# A helical minibinder against phosphoribosylglycinamide formyltransferase

## The target and its site

Phosphoribosylglycinamide formyltransferase is an enzyme of purine biosynthesis.

Target sequence: MKKIAVFASGNGSNFQAIVENSHLGYEVDVLICNRPNAYVLERAKNLGINTYVFDHKKYKDRRIYEREIIEFLKDRDIKLIVLAGYMRLFSEVLLEKYDGRIINLHPSLLPDFPGVRAIEDAYNAKAKEMGVTIFYVDSGIDTGDIIVQEGFVYEDESLEDIEVKIHKLEHELYPKTIKAILEDM

The binder is a 69-residue miniprotein with two helices joined by a loop.

Starting binder: NEAKLLHKMKILKQFGEMAEKIAAFLEFMIKTGEAGNKPKFMEELNILDSLLDEHAETLKEIIEIVRAQ

Modelled complex:
Amino acid sequence: MKKIAVFASGNGSNFQAIVENSHLGYEVDVLICNRPNAYVLERAKNLGINTYVFDHKKYKDRRIYEREIIEFLKDRDIKLIVLAGYMRLFSEVLLEKYDGRIINLHPSLLPDFPGVRAIEDAYNAKAKEMGVTIFYVDSGIDTGDIIVQEGFVYEDESLEDIEVKIHKLEHELYPKTIKAILEDM
Amino acid sequence: NEAKLLHKMKILKQFGEMAEKIAAFLEFMIKTGEAGNKPKFMEELNILDSLLDEHAETLKEIIEIVRAQ
């Protein structure tokens, strides 16, 4: 069973979906979280997933905590880093160590609506299609190579309904994409 | 050439893009507050905190690049 590490900063609904779908053929080895009071830590506890918790505000330079994360991961045989609501950019330290093995998800059909509130932006713009993008992480903000996109036609649903549809799509697509990437390794 | 290096580096562009995203997010937070949705507003404050931390760290990186020259 190939192992992944999941990075998250907040609520962690995608982390939970990733763990709950591990029967697809991967193991979530650890959740790495940069906020000691984030709700995702409660999810990890309830799911029996190991955590690595740090507070990025205690570090002068992200390279320092990235080296500590790499040291923690070095003997755990992590094949893929999966970002699931992780709010920190990476330096070259982590990007180079895991080159080609870091993925993220954005709740829009990139390059459309690259902002923090992508679902609301698409809704307010009355976009014809809405969806999610999974992509490789590079040194830019949401600029890495696209792995997969899935969407649906907007049919004048409420924002609340769109949020439910997007989150459901995220929860289905991310685990399947993780499995597919790991199979090609 | 310091000015040329800084202008060629994508970090200043990223800093500007982050500022635009923060401004748009603040406008959304104002609407959440006007609607009286306290649980959503508290979640949005945590997101804002994360955005501001990253924005400040990007500025520190720019400062360090200039100092190294």

The site consists largely of target loops with flanking helices. It includes basic residues (Arg35, Lys57, Arg62, Arg88, Arg117), nonpolar ones (Met87, Leu89, Val116, Ile141) and acidic ones (Asp61, Glu120, Asp121).

All structures and outcomes here are computed, with a prediction of the interface deciding each verdict in place of an experiment. Each design is compared with the template, the best binder up to that point. The first template is the starting binder, which the model cannot place reliably on the target.

## Along the two helices

Design 1 changes aspartate 53 to proline in helix 2 and is disfavored by the calculation. Neither version docks convincingly, so contacts offer no explanation, although proline generally disrupts a helix. The template stays.

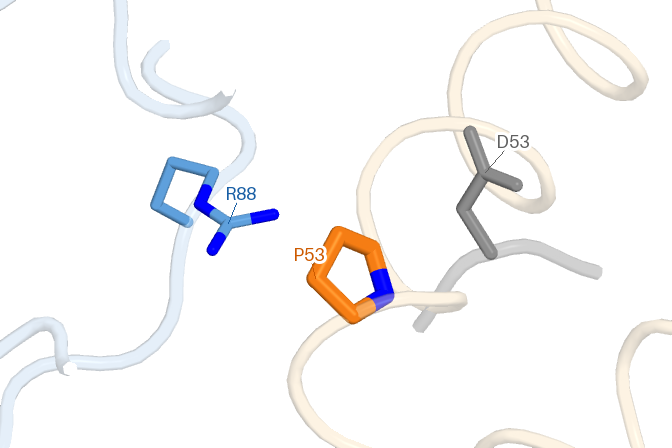
Aspartate 53 to proline near target Arg88, with the old binder laid onto the new pose; in close-ups the old side chain is gray, the new one orange and target residues blue. These views use one predicted model apiece and draw its polar contacts as dashes; some don't hold up in repeat predictions, and the text doesn't count them.

Phenylalanine 25 to leucine, in helix 1, makes design 2, which the calculation favors. The binder now takes up a well-defined position, with Leu25 against the target's Val116 and Arg117. Leucine may fit here more easily than the bulky phenyl ring. This design becomes the template.

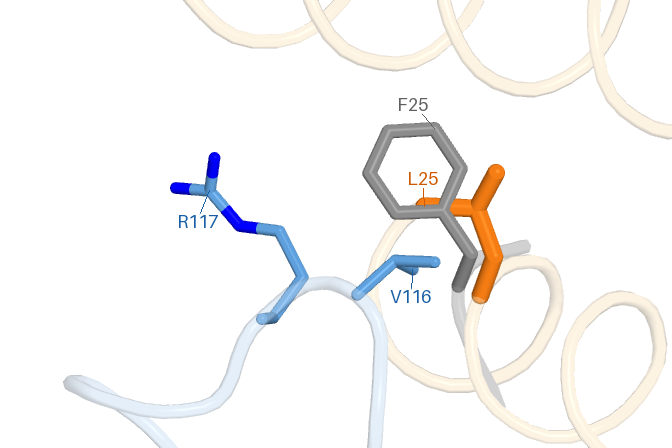
Phenylalanine 25 to leucine, with target Val116 and Arg117.

## Position 28 and the polar face of helix 2

Design 3 combines phenylalanine 28 to isoleucine in helix 1 with aspartate 49 to glutamate and glutamate 54 to lysine in helix 2. It is strongly disfavored, and the docking becomes uncertain. In the template, Phe28 rests against the target's Arg117, Glu120 and Asp121, while Asp49 forms salt bridges with target Arg35 and Lys57. Glu54 pairs with target Arg62 and Arg88 and hydrogen-bonds to the Leu89 backbone. Placing lysine between arginines is a plausible cause, but the substitutions cannot be separated.

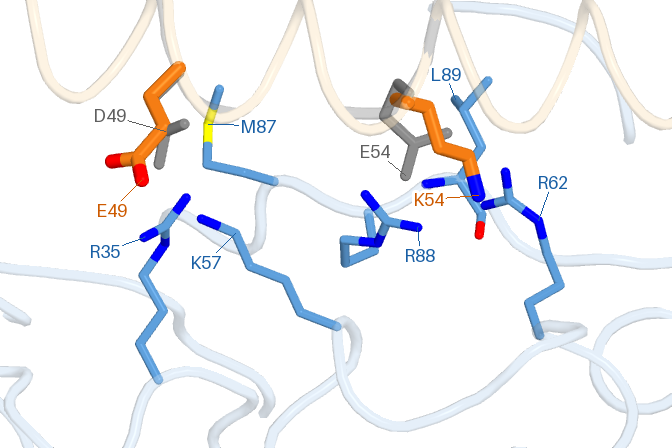
Glutamate 54 to lysine and aspartate 49 to glutamate, laid onto the earlier pose, with target Arg35, Lys57, Arg62, Met87, Arg88 and Leu89.

In design 4, helix 1 receives lysine 10 to tyrosine, lysine 21 to asparagine and phenylalanine 28 to histidine. The calculation is indifferent. His28 stays against the target's Arg117 and Glu120 and adds hydrogen bonds to Glu120 and Asp121. Tyr10 meets target Ile141, but the hydrogen bonds from binder Lys10 and Gln14 to target Ser139 disappear. Asn21 loses lysine's bond to the backbone of target Pro114. Gains and losses may cancel, and the template is unchanged.

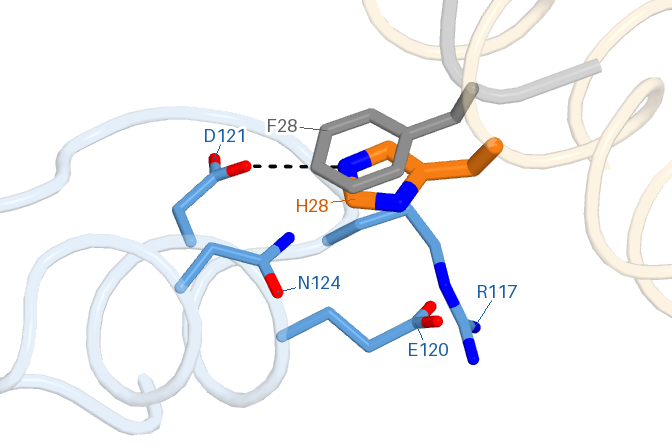
Phenylalanine 28 to histidine, with target Arg117, Glu120, Asp121 and Asn124.

Design 5, phenylalanine 28 to glutamate alone, is heavily disfavored. No dependable complex is predicted. The substitution removes a ring and would bring negative charge toward the target's Glu120 and Asp121, so lost packing and repulsion may both contribute.

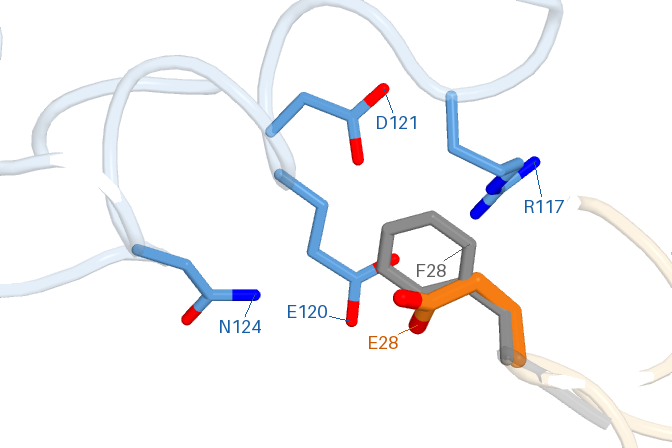
Phenylalanine 28 to glutamate, with target Arg117, Glu120, Asp121 and Asn124.

Design 6 alters helix 2 with serine 50 to valine, aspartate 53 to leucine and glutamate 54 to lysine. The calculation disfavors it by a wide margin and cannot settle on a placement. In the template, Ser50 hydrogen-bonds to the target's Arg35 and lies against Met87, while Asp53 hydrogen-bonds to target His56 and pairs with Lys57. Valine and leucine cannot make these polar bonds, and Glu54 again has its charge reversed. No single substitution can be blamed.

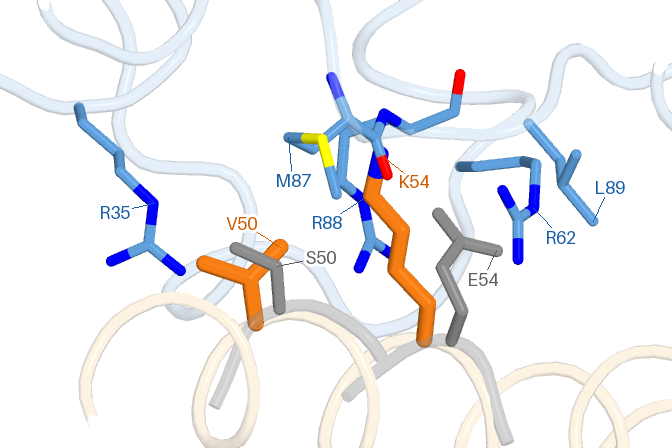
Glutamate 54 to lysine and serine 50 to valine, laid onto the earlier pose, with target Arg35, Arg62, Met87, Arg88 and Leu89.

## The rim and its neighbors

Glutamate 17 to serine, in helix 1, is neither favored nor disfavored in design 7. Glu17 only grazes the target's Ile141, and serine makes no lasting contact, which suggests a peripheral position. Binder Glu57 also loses its bond to the backbone of target Arg62, at no evident cost. The substitution is not retained.

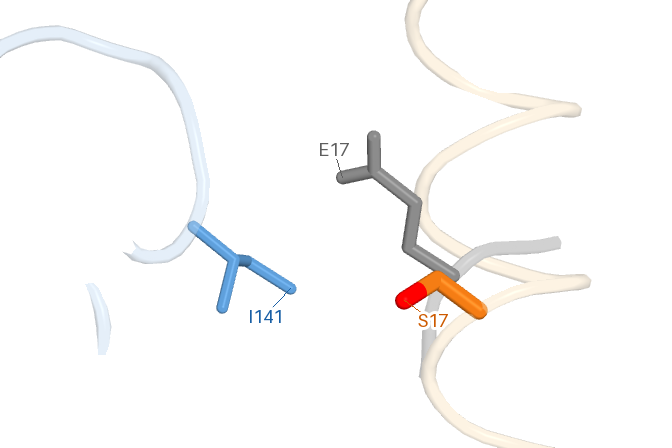
Glutamate 17 to serine, with target Ile141.

Design 8 returns to helix 2 with aspartate 53 to serine, and the calculation disfavors it. The binder's position becomes unreliable. Serine is short and uncharged, so it probably cannot replace aspartate's links to the target's His56 and Lys57.

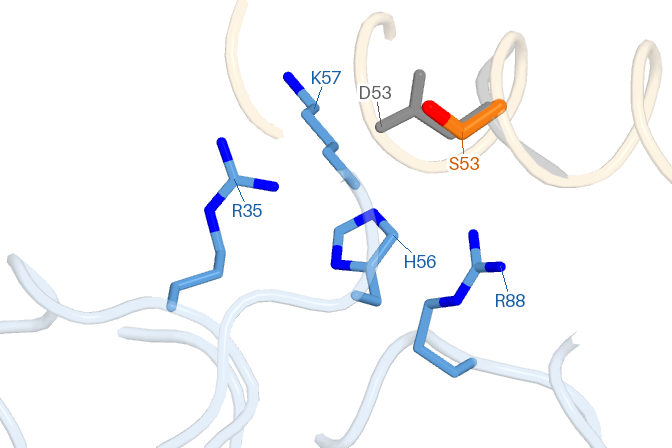
Aspartate 53 to serine, with target Arg35, His56, Lys57 and Arg88.

With phenylalanine 28 to asparagine, design 9 is disfavored. The docking is again uncertain, although no negative charge is added near the target's Glu120 and Asp121. Among the residues tried here, only phenylalanine and histidine appear in well-defined complexes, suggesting that a flat ring suits this surface.

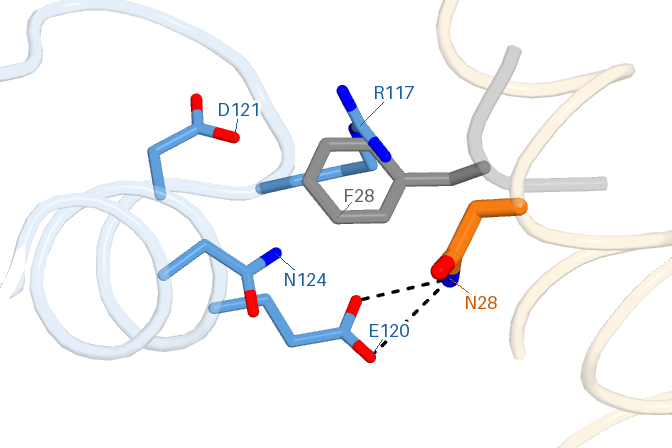
Phenylalanine 28 to asparagine, with target Arg117, Glu120, Asp121 and Asn124.

Design 10 changes asparagine 46 to tyrosine in helix 2, with no appreciable effect on the calculation. Both side chains merely brush the target's Arg35, so the ring apparently finds little to use. Design 2 remains the template.

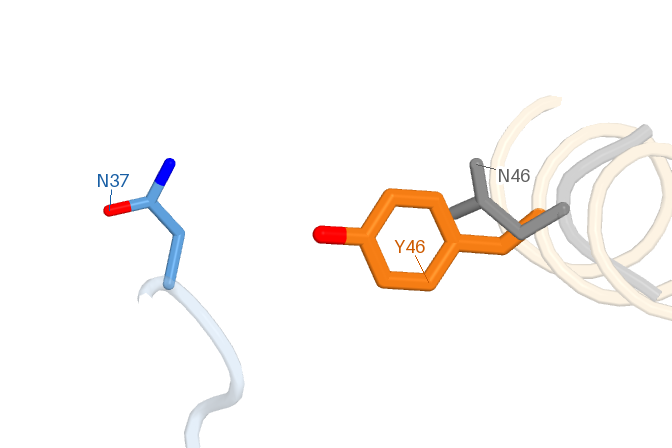
Asparagine 46 to tyrosine, with target Asn37.

## Helix 1, the connecting loop and Asp49

Design 11 joins isoleucine 22 to glutamine and leucine 26 to valine, in helix 1, with glycine 36 to lysine in the loop. The calculation strongly favors it. None of the old residues has a stable target contact, and of the new ones only Gln22 reaches the target, lightly, at Val116 and Arg117. The binder shifts, however, and its His7 takes over from Lys10 and Gln14 in hydrogen-bonding to target Ser139. The effect may be indirect, through the seating of the helices, and cannot be assigned to one substitution. All three enter the template.

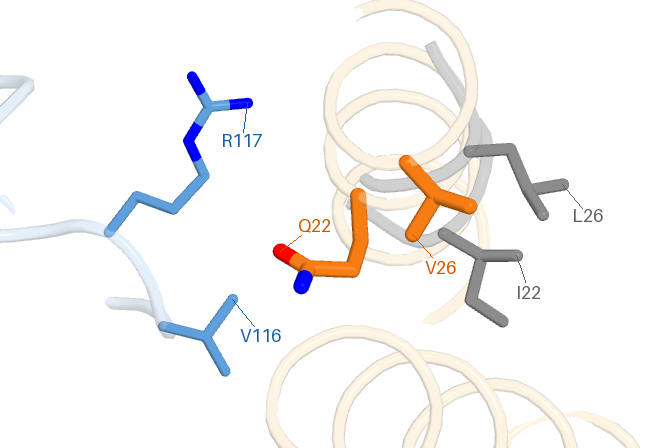
Isoleucine 22 to glutamine and leucine 26 to valine, with the old binder laid onto the new pose, beside target Val116 and Arg117.

Aspartate 49 to proline, in helix 2, is disfavored in design 12. The salt bridges to the target's Arg35 and Lys57 give way to a glancing contact with Arg35, and binder Asp53 also loses its pairing with Lys57. Binder Glu54 gains contact with target Leu89, but lost charge and a strained helix probably outweigh this.

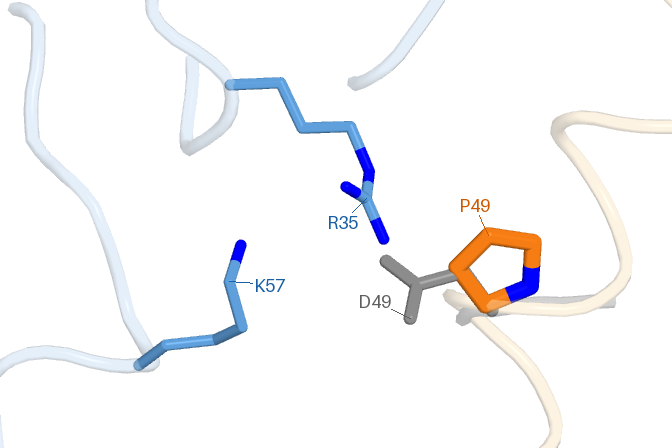
Aspartate 49 to proline, with target Arg35 and Lys57.

Design 13 carries phenylalanine 15 to tyrosine and methionine 18 to phenylalanine in helix 1, plus glutamate 61 to leucine in helix 2. The calculation disfavors the combination. Tyr15 keeps the contacts with the target's Leu89 and Ile141, and Phe18 adds target Val116 to methionine's Gly115 and Ile141. Leu61 gives up a salt bridge to target Arg62. That loss or crowding by the larger side chains could be responsible; added nonpolar contact does not ensure a gain.

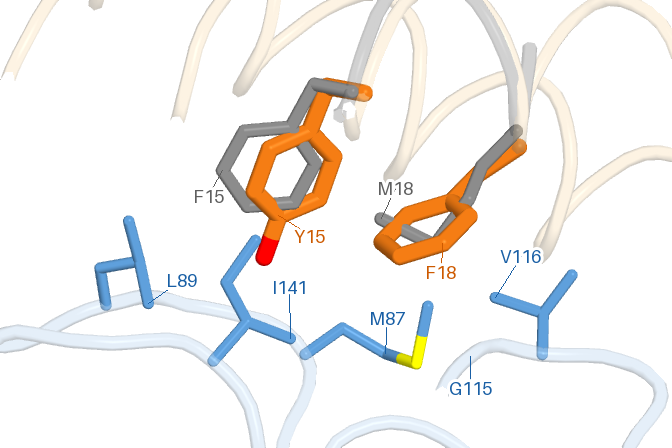
Methionine 18 to phenylalanine and phenylalanine 15 to tyrosine, with target Met87, Leu89, Gly115, Val116 and Ile141.

## Beside the target's arginines

In design 14, glutamate 57 to lysine in helix 2 is sharply disfavored. Glu57 forms salt bridges with the target's Arg62 and Arg88, though it also lies near acidic Asp61. Lysine finds hydrogen bonds to the backbone of target His56 and Tyr59, but brings positive charge close to Arg88. Nearby contacts rearrange, and binder Asp53 loses its salt bridge to target Lys57.

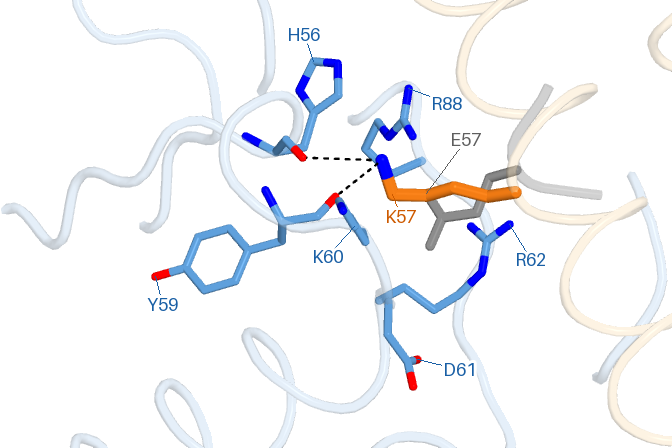
Glutamate 57 to lysine, with target His56, Tyr59, Lys60, Asp61, Arg62 and Arg88.

Design 15 changes the same glutamate 57 to glutamine, and the calculation shows no real preference. Gln57 only skims the target's Lys60, Asp61, Arg62 and Arg88. The salt bridges thus seem dispensable, perhaps because repulsion from Asp61 disappears with them, and lysine's penalty more likely stems from its positive charge. The template keeps Glu57.

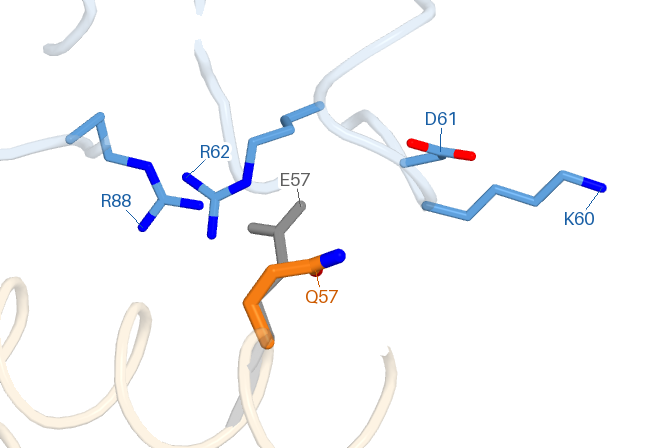
Glutamate 57 to glutamine, with target Lys60, Asp61, Arg62 and Arg88.

Leucine 25 to histidine, in helix 1, gives design 16, which is favored by the calculation. Histidine preserves leucine's contact with the target's Arg117 and adds a hydrogen bond to it, something neither leucine nor the original phenylalanine side chain can offer. This may explain the gain, along with new contacts between binder Glu43 and target Asn11, and binder Leu51 and target Met87. The design becomes the template.

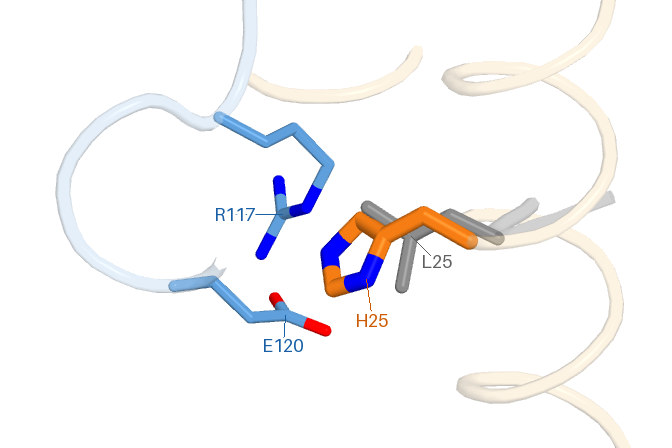
Leucine 25 to histidine, with target Arg117 and Glu120.

Design 17, serine 50 to phenylalanine in helix 2, is disfavored. The ring lies against the target's Met87 and Val116 but forfeits serine's hydrogen bond to Arg35. Binder Gln22 and Ile47 gain contacts, while Glu43 releases target Asn11 and Met18 leaves target Val116. A small polar residue appears to suit this position better.

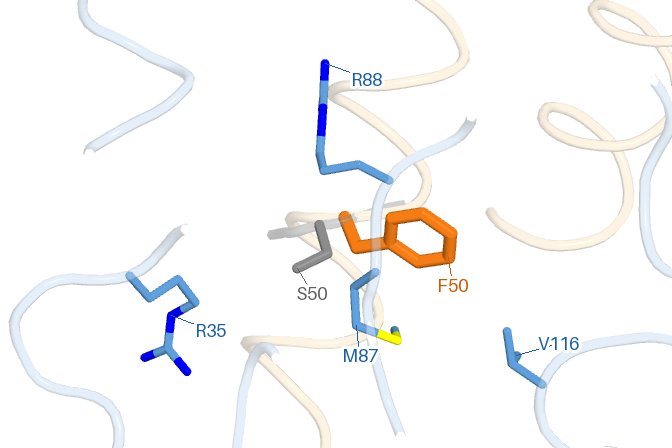
Serine 50 to phenylalanine, with target Arg35, Met87, Arg88 and Val116.

## The whole interface

Design 16 is the best overall, strongly favored over the start and confidently placed in the model. It carries isoleucine 22 to glutamine, phenylalanine 25 to histidine, leucine 26 to valine and glycine 36 to lysine.

Final binder: NEAKLLHKMKILKQFGEMAEKQAAHVEFMIKTGEAKNKPKFMEELNILDSLLDEHAETLKEIIEIVRAQ

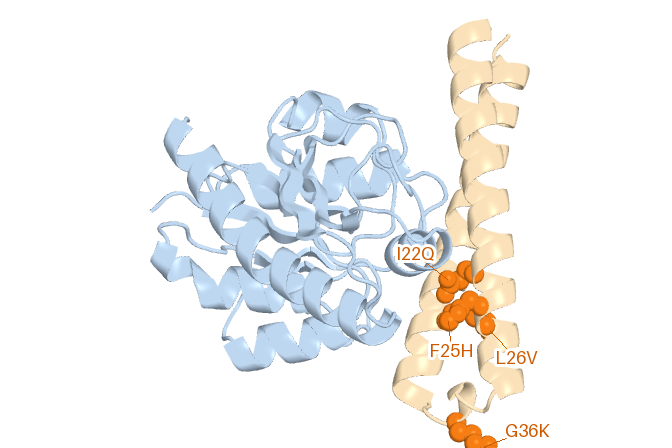
The final complex, with the target in pale blue, the binder in pale orange and side chains that differ from the start as orange spheres.

## What the target asks of a binder

The predictions favor an acidic helix 2 facing the target's basic residues. Binder Asp49 and Asp53 serve target Arg35, His56 and Lys57, with small, polar Ser50 alongside. Binder Glu54, Glu57 and Glu61 face target Arg62 and Arg88, although position 57 also accepts glutamine.

On helix 1, the modelled interface uses nonpolar Ile11, Phe15 and Met18 against the target patch of Leu89, Val116 and Ile141. Binder His7 bonds to target Ser139, and Lys21 pairs with target Asp121. Position 25 does best with histidine, which both touches and hydrogen-bonds to target Arg117. Gln22, Val26 and Lys36 are supported only as a set. A ring at position 28 is preferred in the earlier pose, though it is not among the final interface contacts.

The predictions argue against proline in helix 2, serine at 53, phenylalanine at 50, and glutamate or asparagine at 28. They weigh heavily against lysine at 57 and probably at 54, where positive charge would face the target's arginines.